Editing a nanobody against an Entamoeba C2 domain-containing protein

The target is a C2 domain-containing protein from Entamoeba, possibly just one domain of it: MVIYSVLLNIVSATDLYADITGILEAYVSFKTNRTEKQTTRQYEKSLNPFWCEEFPAVIEDGEEIIFHIKNGKSLKKSVGIASYVFSPMKIGDIRREKIPIKDVGTLTIKITCQNIEQPPYN

The starting nanobody, numbered sequentially along the chain, is: DVQLQESGGGSVQAGGSLTLSCTASGLIVDLYLFGWYRQAPGKERELIATIFDPDDTDYKDSVQGRFIITRDNTGDNTKSTVTLQMNRLKPEDTAVYYCNTRNRLSGVDTWGQGTRVTVSS

Here is the predicted structure of the unmutated complex.
Amino acid sequence: MVIYSVLLNIVSATDLYADITGILEAYVSFKTNRTEKQTTRQYEKSLNPFWCEEFPAVIEDGEEIIFHIKNGKSLKKSVGIASYVFSPMKIGDIRREKIPIKDVGTLTIKITCQNIEQPPYN
Amino acid sequence: DVQLQESGGGSVQAGGSLTLSCTASGLIVDLYLFGWYRQAPGKERELIATIFDPDDTDYKDSVQGRFIITRDNTGDNTKSTVTLQMNRLKPEDTAVYYCNTRNRLSGVDTWGQGTRVTVSS
């Protein structure tokens, strides 16, 4: 299978929801089959956080990546889940995706393809 | 040895404009991402804009549409000049503004010394 070495930027989220407390300090975590869990900083009080944090990641062709959006200041930590199915890129490609967050809101990510590896067949 | 030099700060009346400049040297331009941060009195330093190339910019909502980040690479791929054009300035934009560059492979940041912007009402 083809694997991709990328820079995955967790850019921002919009239209998030705070629970009845009204306090949201959101952060995002994700992992891939080949990348251990990565976590953004907690963004100070906002329903529209702007993290713009870049993480090296290794992603398989067709892999589904789950983004967990959480509240660092709430007893109920989960805010929502966003899912993205990776499709092929060329080296140097930059892809920007707006991903609906289950329940409410939109996550914006940016993927820069740095390298492509193919399994040794033949 | 990346070196950053900032300029362009100062005082302006609300509604006015200022342009900040950040000149970077000692880098391989394709490896570095640039950003402008600001720190208002009593607040944490916050990222407001980033740029890698003209098609690859991001802005915090509070400055979107008023601030424009640009980047020009020169010097045989060893220098970058990054500009922040700030329009329709508000007293809330009063802060020390910092140029940042980050090596995208290593994750190492280099910071400018900061330049003060004061917007009076």
């Amino acid at each position: 299978m083809v694997i991709y070495s990328v820079l995955l930027n967790i850019v921002s989220a919009t239209d998030l929801y705070a629970d009845i407390t009204g306090i949201l300090e959101a952060y995002v975590s994700f992992k891939t089959n080949r990348t251990e869990k990565q976590t953004t900083r907690q963004y100070e009080k906002s329903l529209n956080p702007f993290w713009c944090e870049e993480f090296p990641a290794v992603i398989e062709d067709g892999e589904e990546i789950i983004f967990h959006i959480k509240n660092g200041k709430s007893l109920k930590k989960s805010v929502g889940i966003a899912s993205y199915v990776f499709s092929p890129m060329k080296i140097g490609d930059i892809r920007r995706e707006k991903i609906p967050i289950k329940d409410v809101g939109t996550l914006t990510i940016k993927i820069t393809c740095q390298n492509i590896e193919q399994p040794p067949y033949n | 040895d990346v070196q950053l030099q900032e300029s362009g700060g100062g005082s302006v009346q609300a509604g006015g404009s200022l342009t900040l400049s950040c000149t970077a040297s000692g880098l391989i331009v394709d490896l570095y991402l640039f950003g402008w941060y600001r720190q208002a009195p009593g607040k944490e330093r916050e990222l407001i804009a980033t740029i890698f190339d003209p098609d690859d910019t991001d802005y915090k909502d509070s400055v979107q549409g008023r601030f424009i980040i640009t980047r020009d690479n020169t010097g045989d791929n060893t220098k970058s000049t990054v500009t922040l054009q700030m329009n329709r300035l508000k007293p809330e934009d009063t802060a020390v503004y910092y140029c940042n560059t980050r090596n995208r492979l290593s994750g190492v940041d280099t910071w400018g010394q900061g330049t003060r912007v004061t917007v009076s009402s």

All structures and outcomes here come from computed predictions, and none is measured.

The binder's Asp55→Gly/Asp58→Pro variant shows far poorer predicted binding than the starting design, our first baseline. Both positions are in CDR2. Asp55 has no steady target contact, but Asp58 lies against the target's Val11 and Phe50 and forms salt bridges with its Arg96 and Lys110. Proline cannot pair with those charges, and the variant has no reliable docked structure. Losing Asp58 is the likelier cause, although either edit could also disturb the backbone.

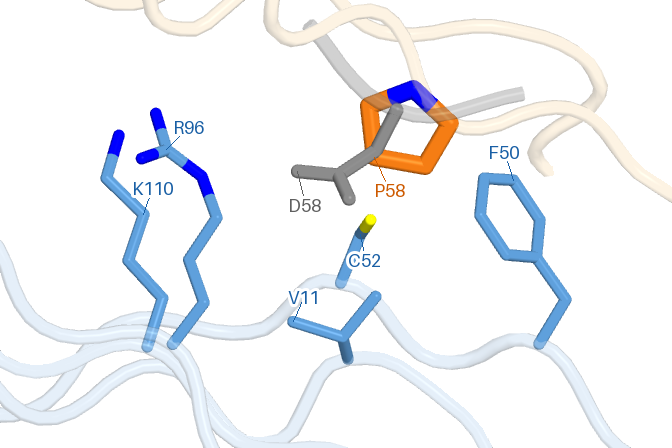
Asp58→Pro with target Val11, Phe50, Arg96 and Lys110; in the close-ups, old side chains are gray, new ones orange and target residues blue. Here and below, any dashes link polar atoms that lie close in one sampled model; some don't hold up in repeat predictions, and the text doesn't count them.

Seemingly, the Thr50→Phe/Tyr59→Ile variant's predicted affinity is far lower than the baseline's. In the binder's CDR2, Thr50 rests on the target's Cys52, while Tyr59 only grazes the target's Phe50. One edit adds an aromatic ring and the other removes one. The resulting complex is too uncertain to read, so I can't tell which does the damage.

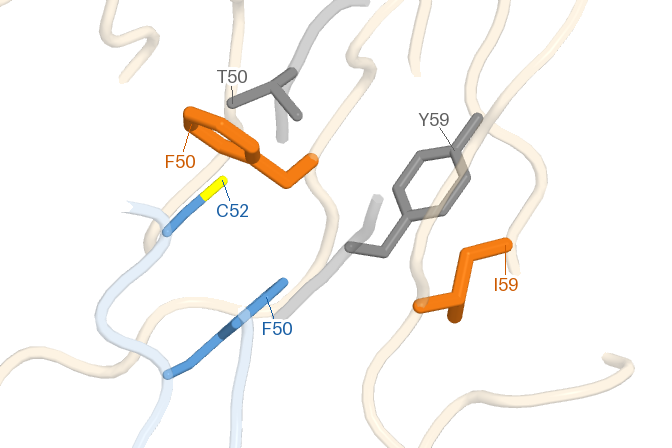
Thr50→Phe/Tyr59→Ile with target Phe50 and Cys52.

Introduce Asp58→Gly/Arg104→His and what you get is a steep decline in predicted binding. The binder's Arg104, in CDR3, lies on the target's Leu7, forms a salt bridge with Glu54 and hydrogen-bonds to Thr112. Histidine is shorter and mostly neutral, and glycine removes the acid at 58 altogether. Charge pairing is probably lost in both loops, and no dependable binding position emerges.

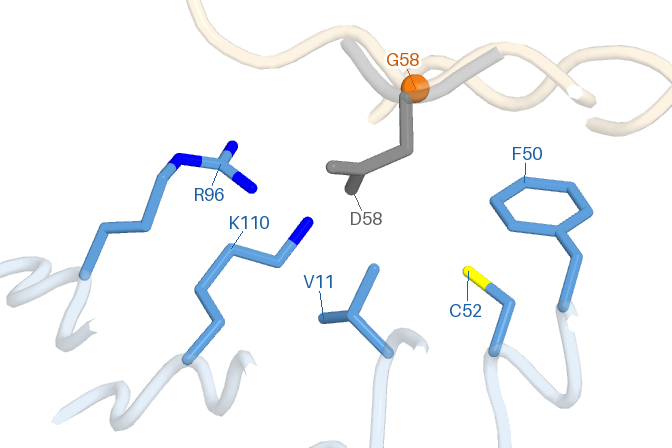
Asp58→Gly, overlaid on the earlier design's pose, with target Val11, Phe50, Arg96 and Lys110.

With Thr50→Val/Thr57→Asp/Asp58→Tyr/Tyr59→Leu, predicted binding deteriorates sharply, and the nanobody cannot be placed with confidence. The baseline's Thr57 makes a backbone hydrogen bond to the target's Arg96. This variant effectively moves the acid from 58 to 57, where it may point the wrong way to serve Arg96 and Lys110. With the residues beside the target's Cys52 and Phe50 changing too, no single edit can be blamed.

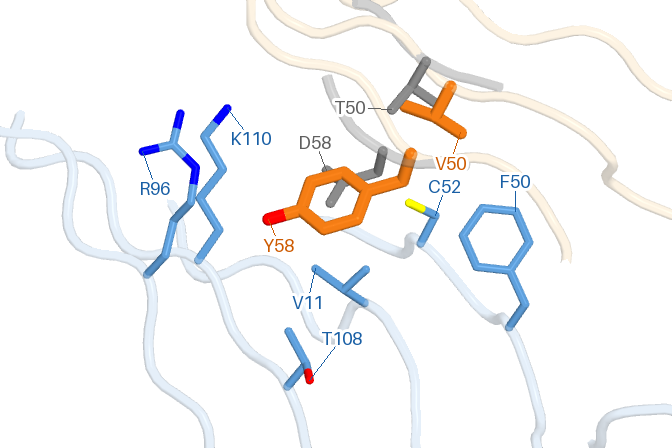
Asp58→Tyr and Thr50→Val with target Val11, Phe50, Cys52, Arg96 and Lys110.

The Asp58→Trp/Arg104→Lys variant shows much poorer modelled binding, with no trustworthy complex. Lysine keeps the positive charge, but lacks the broad guanidinium group with which arginine can reach the target's Glu54 and Thr112 together. Tryptophan might seem suited to the target's hydrophobic Val11 and Phe50, yet it adds considerable bulk and cannot form Asp58's salt bridges.

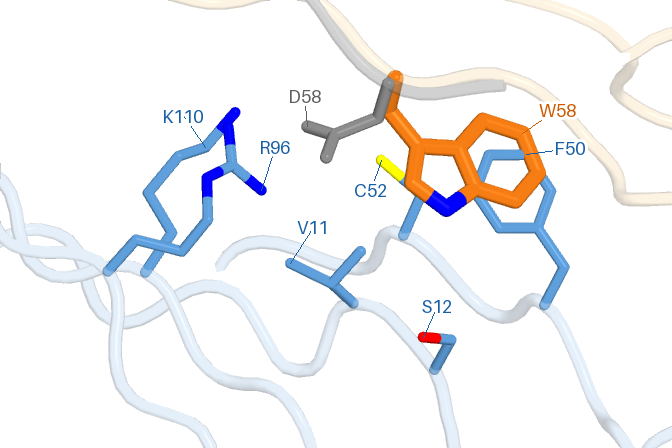
Asp58→Trp, overlaid on the earlier design's pose, with target Val11, Phe50, Arg96 and Lys110.

For Thr57→Ala/Asp58→Met, affinity is predicted to be far lower than the baseline's, and the docking is again unreliable. Alanine could in principle keep the backbone hydrogen bond to the target's Arg96, and methionine is flexible enough to adapt to a hydrophobic surface. That suggests the missing charge at 58 is the problem, though the edits are not separated.

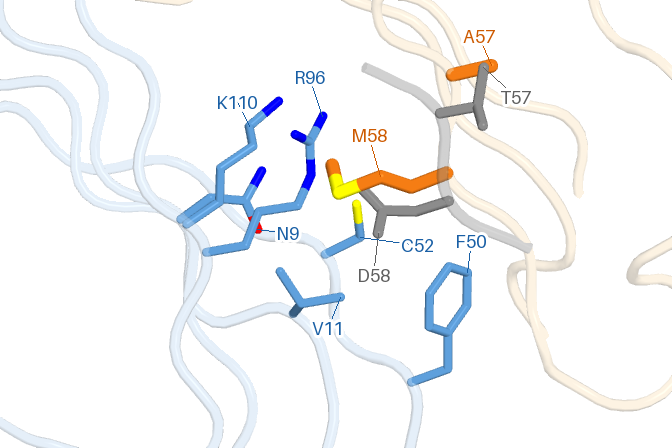
Asp58→Met and Thr57→Ala with target Val11, Phe50, Arg96 and Lys110.

Put in Thr57→Tyr/Asp58→Trp and you get a large drop in predicted binding, without a convincing docked arrangement. Bulky aromatics replace the small polar residues that meet the target's Arg96 and Lys110. Rings can interact favorably with cations, but there is no sign here that they can stand in for the aspartate.

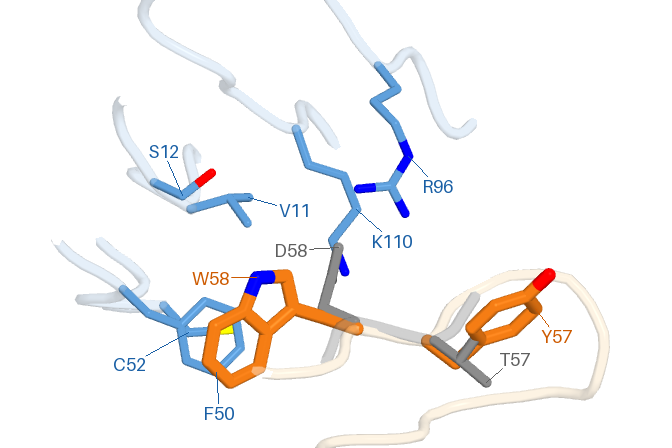
Asp58→Trp/Thr57→Tyr, overlaid on the earlier design's pose, with target Val11, Phe50, Arg96 and Lys110.

With Asp56→Leu/Thr57→Asp, modelled binding falls a long way, even though Asp58 stays. The binder's Asp56, also in CDR2, rests against the target's Ile94 and Lys110 and makes salt bridges to Arg96 and Lys110. Leucine could suit Ile94, and the loop's net charge is unchanged, yet no credible complex results. The exact position of the acid seems to matter.

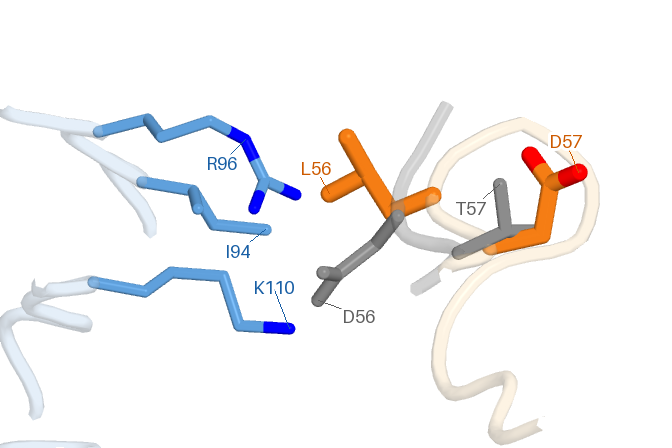
Asp56→Leu/Thr57→Asp, overlaid on the earlier design's pose, with target Ile94, Arg96 and Lys110.

The Leu33→Ile/Asp53→Lys variant shows better predicted binding and becomes the baseline. Beforehand, Leu33 in CDR1 just brushes the target's Glu54, and Asp53 in CDR2 just brushes its Ile94. Neither replacement makes a steady target contact, so the contacts don't explain the gain, and I can't assign it to either edit.

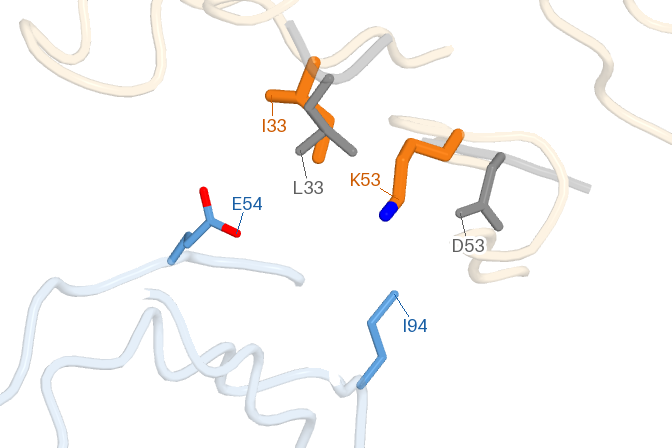
Asp53→Lys/Leu33→Ile with target Glu54 and Ile94.

The Asp56→Gly/Tyr59→Leu variant's computed affinity is far lower than that of this new baseline, where Asp56 sits against the target's Ile94 and pairs with Lys110. Glycine gives up both the packing and the charge, while leucine removes the ring that skims the target's Phe50. Either could be why the nanobody no longer settles into a clear position.

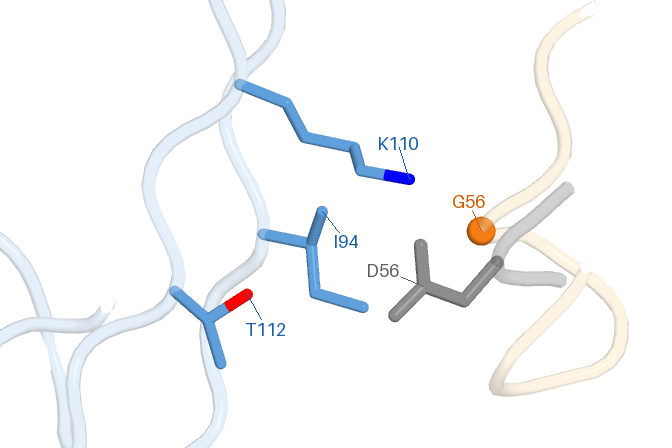
Asp56→Gly with target Ile94, Lys110 and Thr112.

Introduce Ile33→Leu/Thr50→Tyr/Asp55→Ser/Thr57→Pro and what you get is an improvement in predicted binding, so all of these edits carry forward. The binder's Tyr50 keeps threonine's contact with the target's Cys52 and adds a hydrogen bond to Asn9. Pro57 loses the backbone hydrogen bond to Arg96 and now scarcely touches it. The restored Leu33 brushes Glu54 again, and Ser55, like the aspartate before it, has no steady contact.

Elsewhere, the binder's Phe52 and Lys53 settle onto the target's Ile94, and Asp56 regains its salt bridge with Arg96. Tyrosine's longer reach and a loop stiffened by proline are plausible contributors, but neither is tested alone.

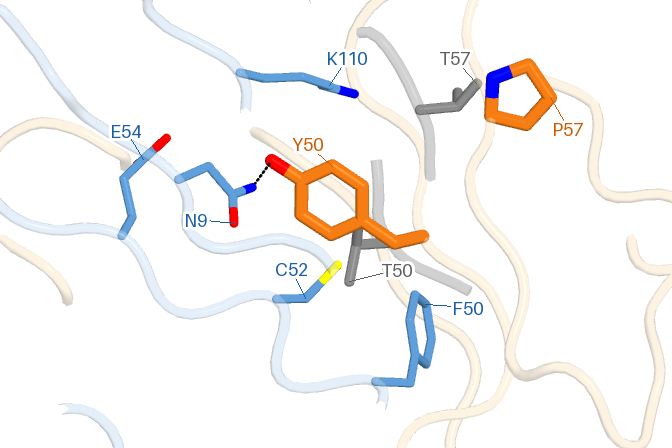
Thr50→Tyr and Thr57→Pro with target Asn9, Phe50, Cys52, Glu54 and Lys110.

With Tyr50→Lys/Pro57→Leu/Arg104→Val/Leu105→Thr, predicted binding deteriorates and the baseline stands. The binder's Lys50 gives up the hydrogen bond to the target's Asn9, but packs against Cys52 and Glu54, hydrogen-bonds to the Cys52 backbone and forms a salt bridge with Glu54. Leu57 recovers the backbone bond to Arg96. In CDR3, Val104 keeps only the Leu7 contact, losing Glu54 and Thr112, and Thr105 drops leucine's faint touch on Gln114.

The binder's Leu33 and Asp56 gain some packing, but Phe52 leaves the target's Ile94, and Asp56 loses its salt bridge to Arg96 and its backbone hydrogen bond to Lys110. Apparently the new contacts do not make up for the old ones.

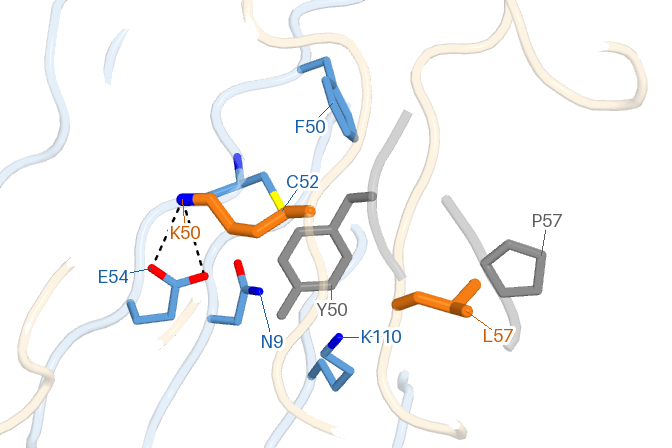
Tyr50→Lys and Pro57→Leu with target Asn9, Phe50, Cys52, Glu54 and Lys110.

The Lys53→Met variant shows essentially unchanged predicted binding and is not kept. Methionine lies on the target's Ile94 as lysine does, which suggests that lysine's positive charge contributes little. A hydrogen bond from the binder's framework Asp61 to the target's Asn48 disappears, with no evident net cost.

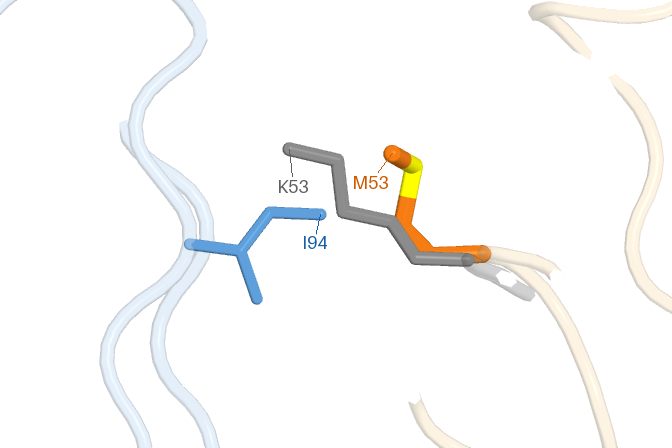
Lys53→Met with target Ile94.

Seemingly, the Lys53→Asp variant's predicted affinity is higher than the baseline's, and it takes over. Aspartate makes only glancing contact with the target's Ile94, so packing doesn't explain this. Since neutral methionine makes no difference, the negative charge may help, perhaps through long-range attraction to the target's Arg96 and Lys110. That is tentative, because the opposite edit was part of an earlier gain, alongside Leu33→Ile and in a different CDR2 sequence.

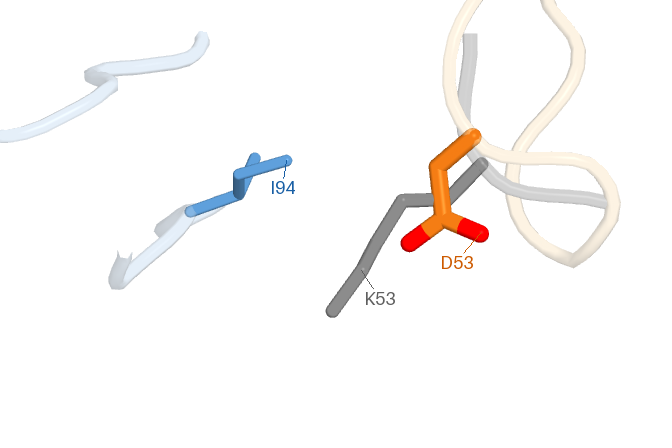
Lys53→Asp with target Ile94.

Introduce Tyr50→His/Phe52→Tyr/Pro57→Glu/Tyr59→Phe and the result is a large decline in modelled binding. The binder's His50 stays on the target's Cys52 but no longer bonds to Asn9. Its Tyr52 takes up a hydrogen bond to Asn9 and gives up phenylalanine's packing on Ile94. Glu57 and Phe59 remain marginal contacts, with the target's Arg96 and Phe50 respectively.

The binder also loses Leu47's packing on Cys52, Asp56's backbone hydrogen bond to Lys110 and Arg104's hydrogen bond to Thr112. These mostly conservative-looking edits seem to loosen the whole interface, and reaching Asn9 from another position is not enough to rescue it.

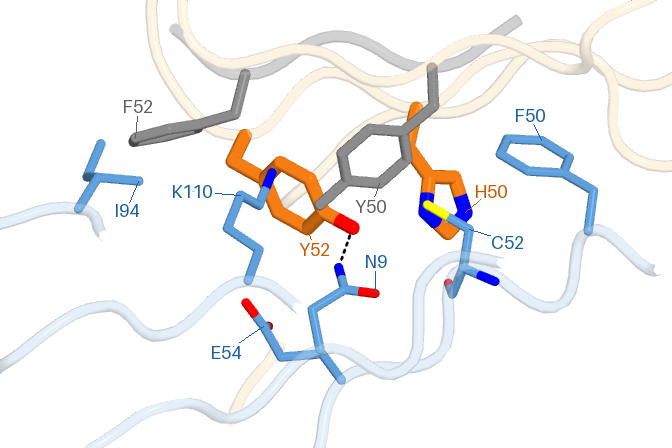
Tyr50→His and Phe52→Tyr with target Asn9, Cys52, Glu54 and Ile94.

With Pro57→Asp alone, predicted binding deteriorates severely and there is no reliable complex. Proline hardly touches the target's Arg96, so little direct contact is at stake. Threonine is tolerated here in earlier baselines, so losing proline's rigidity is unlikely to be the whole story. An acid between Asp56 and Asp58 may repel its neighbors or distort the loop, which fits the poor showing of every variant with Asp or Glu at 57.

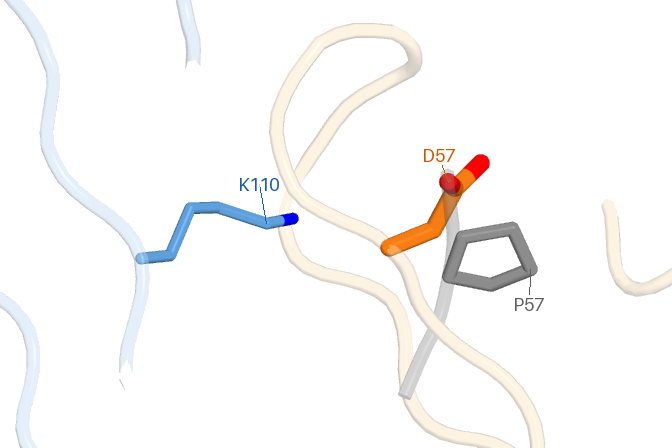
Pro57→Asp with target Lys110.

The Asp56→Phe/Tyr59→Ile variant shows far poorer predicted binding, with its placement on the target left uncertain. The baseline's Asp56 has salt bridges to the target's Arg96 and Lys110, plus a backbone hydrogen bond to Lys110. Phenylalanine puts a bulky, uncharged ring in that polar spot. Losing the acid is a reasonable explanation, but the removal of Tyr59, beside the target's Phe50, may also contribute.

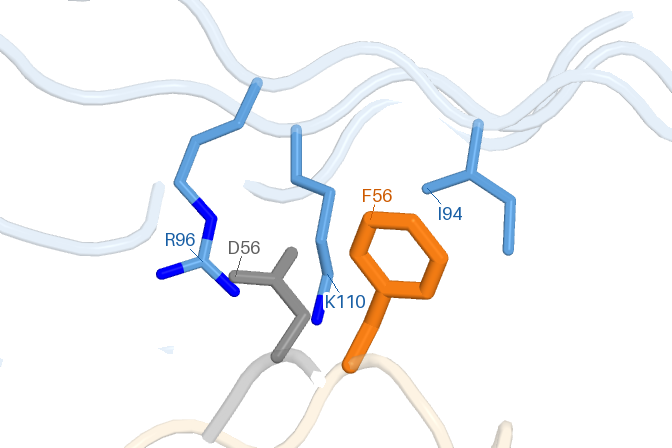
Asp56→Phe with target Ile94, Arg96 and Lys110.

For Tyr59→Lys, expected affinity is far lower than the baseline's, and no dependable docked structure appears. Tyrosine's light contact with the target's Phe50 doesn't account for so large an effect. Lysine's charge could interfere with neighboring Asp58, but variants carrying Ile, Leu or Phe at 59 also fare badly, albeit with other edits. One reading that fits them all is that Tyr59 supports the binder's own structure around CDR2.

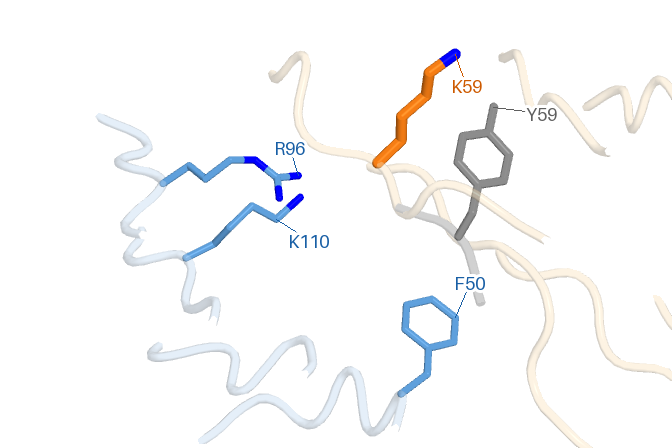
Tyr59→Lys, overlaid on the earlier design's pose, with target Phe50, Arg96 and Lys110.

The best design overall is the baseline reached with Lys53→Asp: DVQLQESGGGSVQAGGSLTLSCTASGLIVDLYLFGWYRQAPGKERELIAYIFDPSDPDYKDSVQGRFIITRDNTGDNTKSTVTLQMNRLKPEDTAVYYCNTRNRLSGVDTWGQGTRVTVSS

Positions 33 and 53 end up back where they began, so its net edits are Thr50→Tyr/Asp55→Ser/Thr57→Pro. It is predicted to bind far better than the starting design, with a confidently modelled interface.

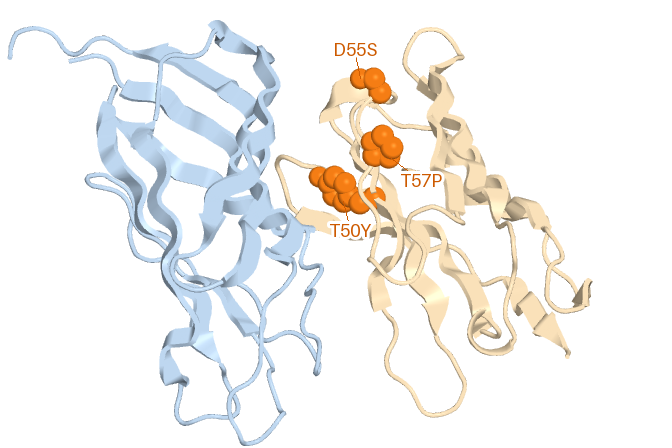
The whole final complex, with the target in pale blue, the binder in pale orange and side chains that differ from the start as orange spheres.

For this target, the predictions favor aspartates at binder positions 56 and 58, facing the target's Arg96 and Lys110, with Asp58 also lying against Val11 and Phe50. In CDR3 they favor Arg104, which combines packing on Leu7, a salt bridge to Glu54 and a hydrogen bond to Thr112. Every variant that replaces one of these residues does worse, though always in company with other edits.

Around those charges, the favored design uses Tyr50 to cover the target's Cys52 and reach Asn9, and Phe52 to cover Ile94. The framework contributes too, with Leu47 on the target's Phe50 and Cys52, Lys60 on Phe50, and Asp61 hydrogen-bonded to Asn48. Framework Glu46 sits near the target's like-charged Glu44, and no variant tests changing it.

In this setting the predictions prefer Asp to Lys or Met at 53, accept Ser55 and Pro57, and support keeping Tyr59 despite its slight contact. They argue against an acid at 57, a lysine at 59, and trading the binder's salt bridges for hydrophobic bulk.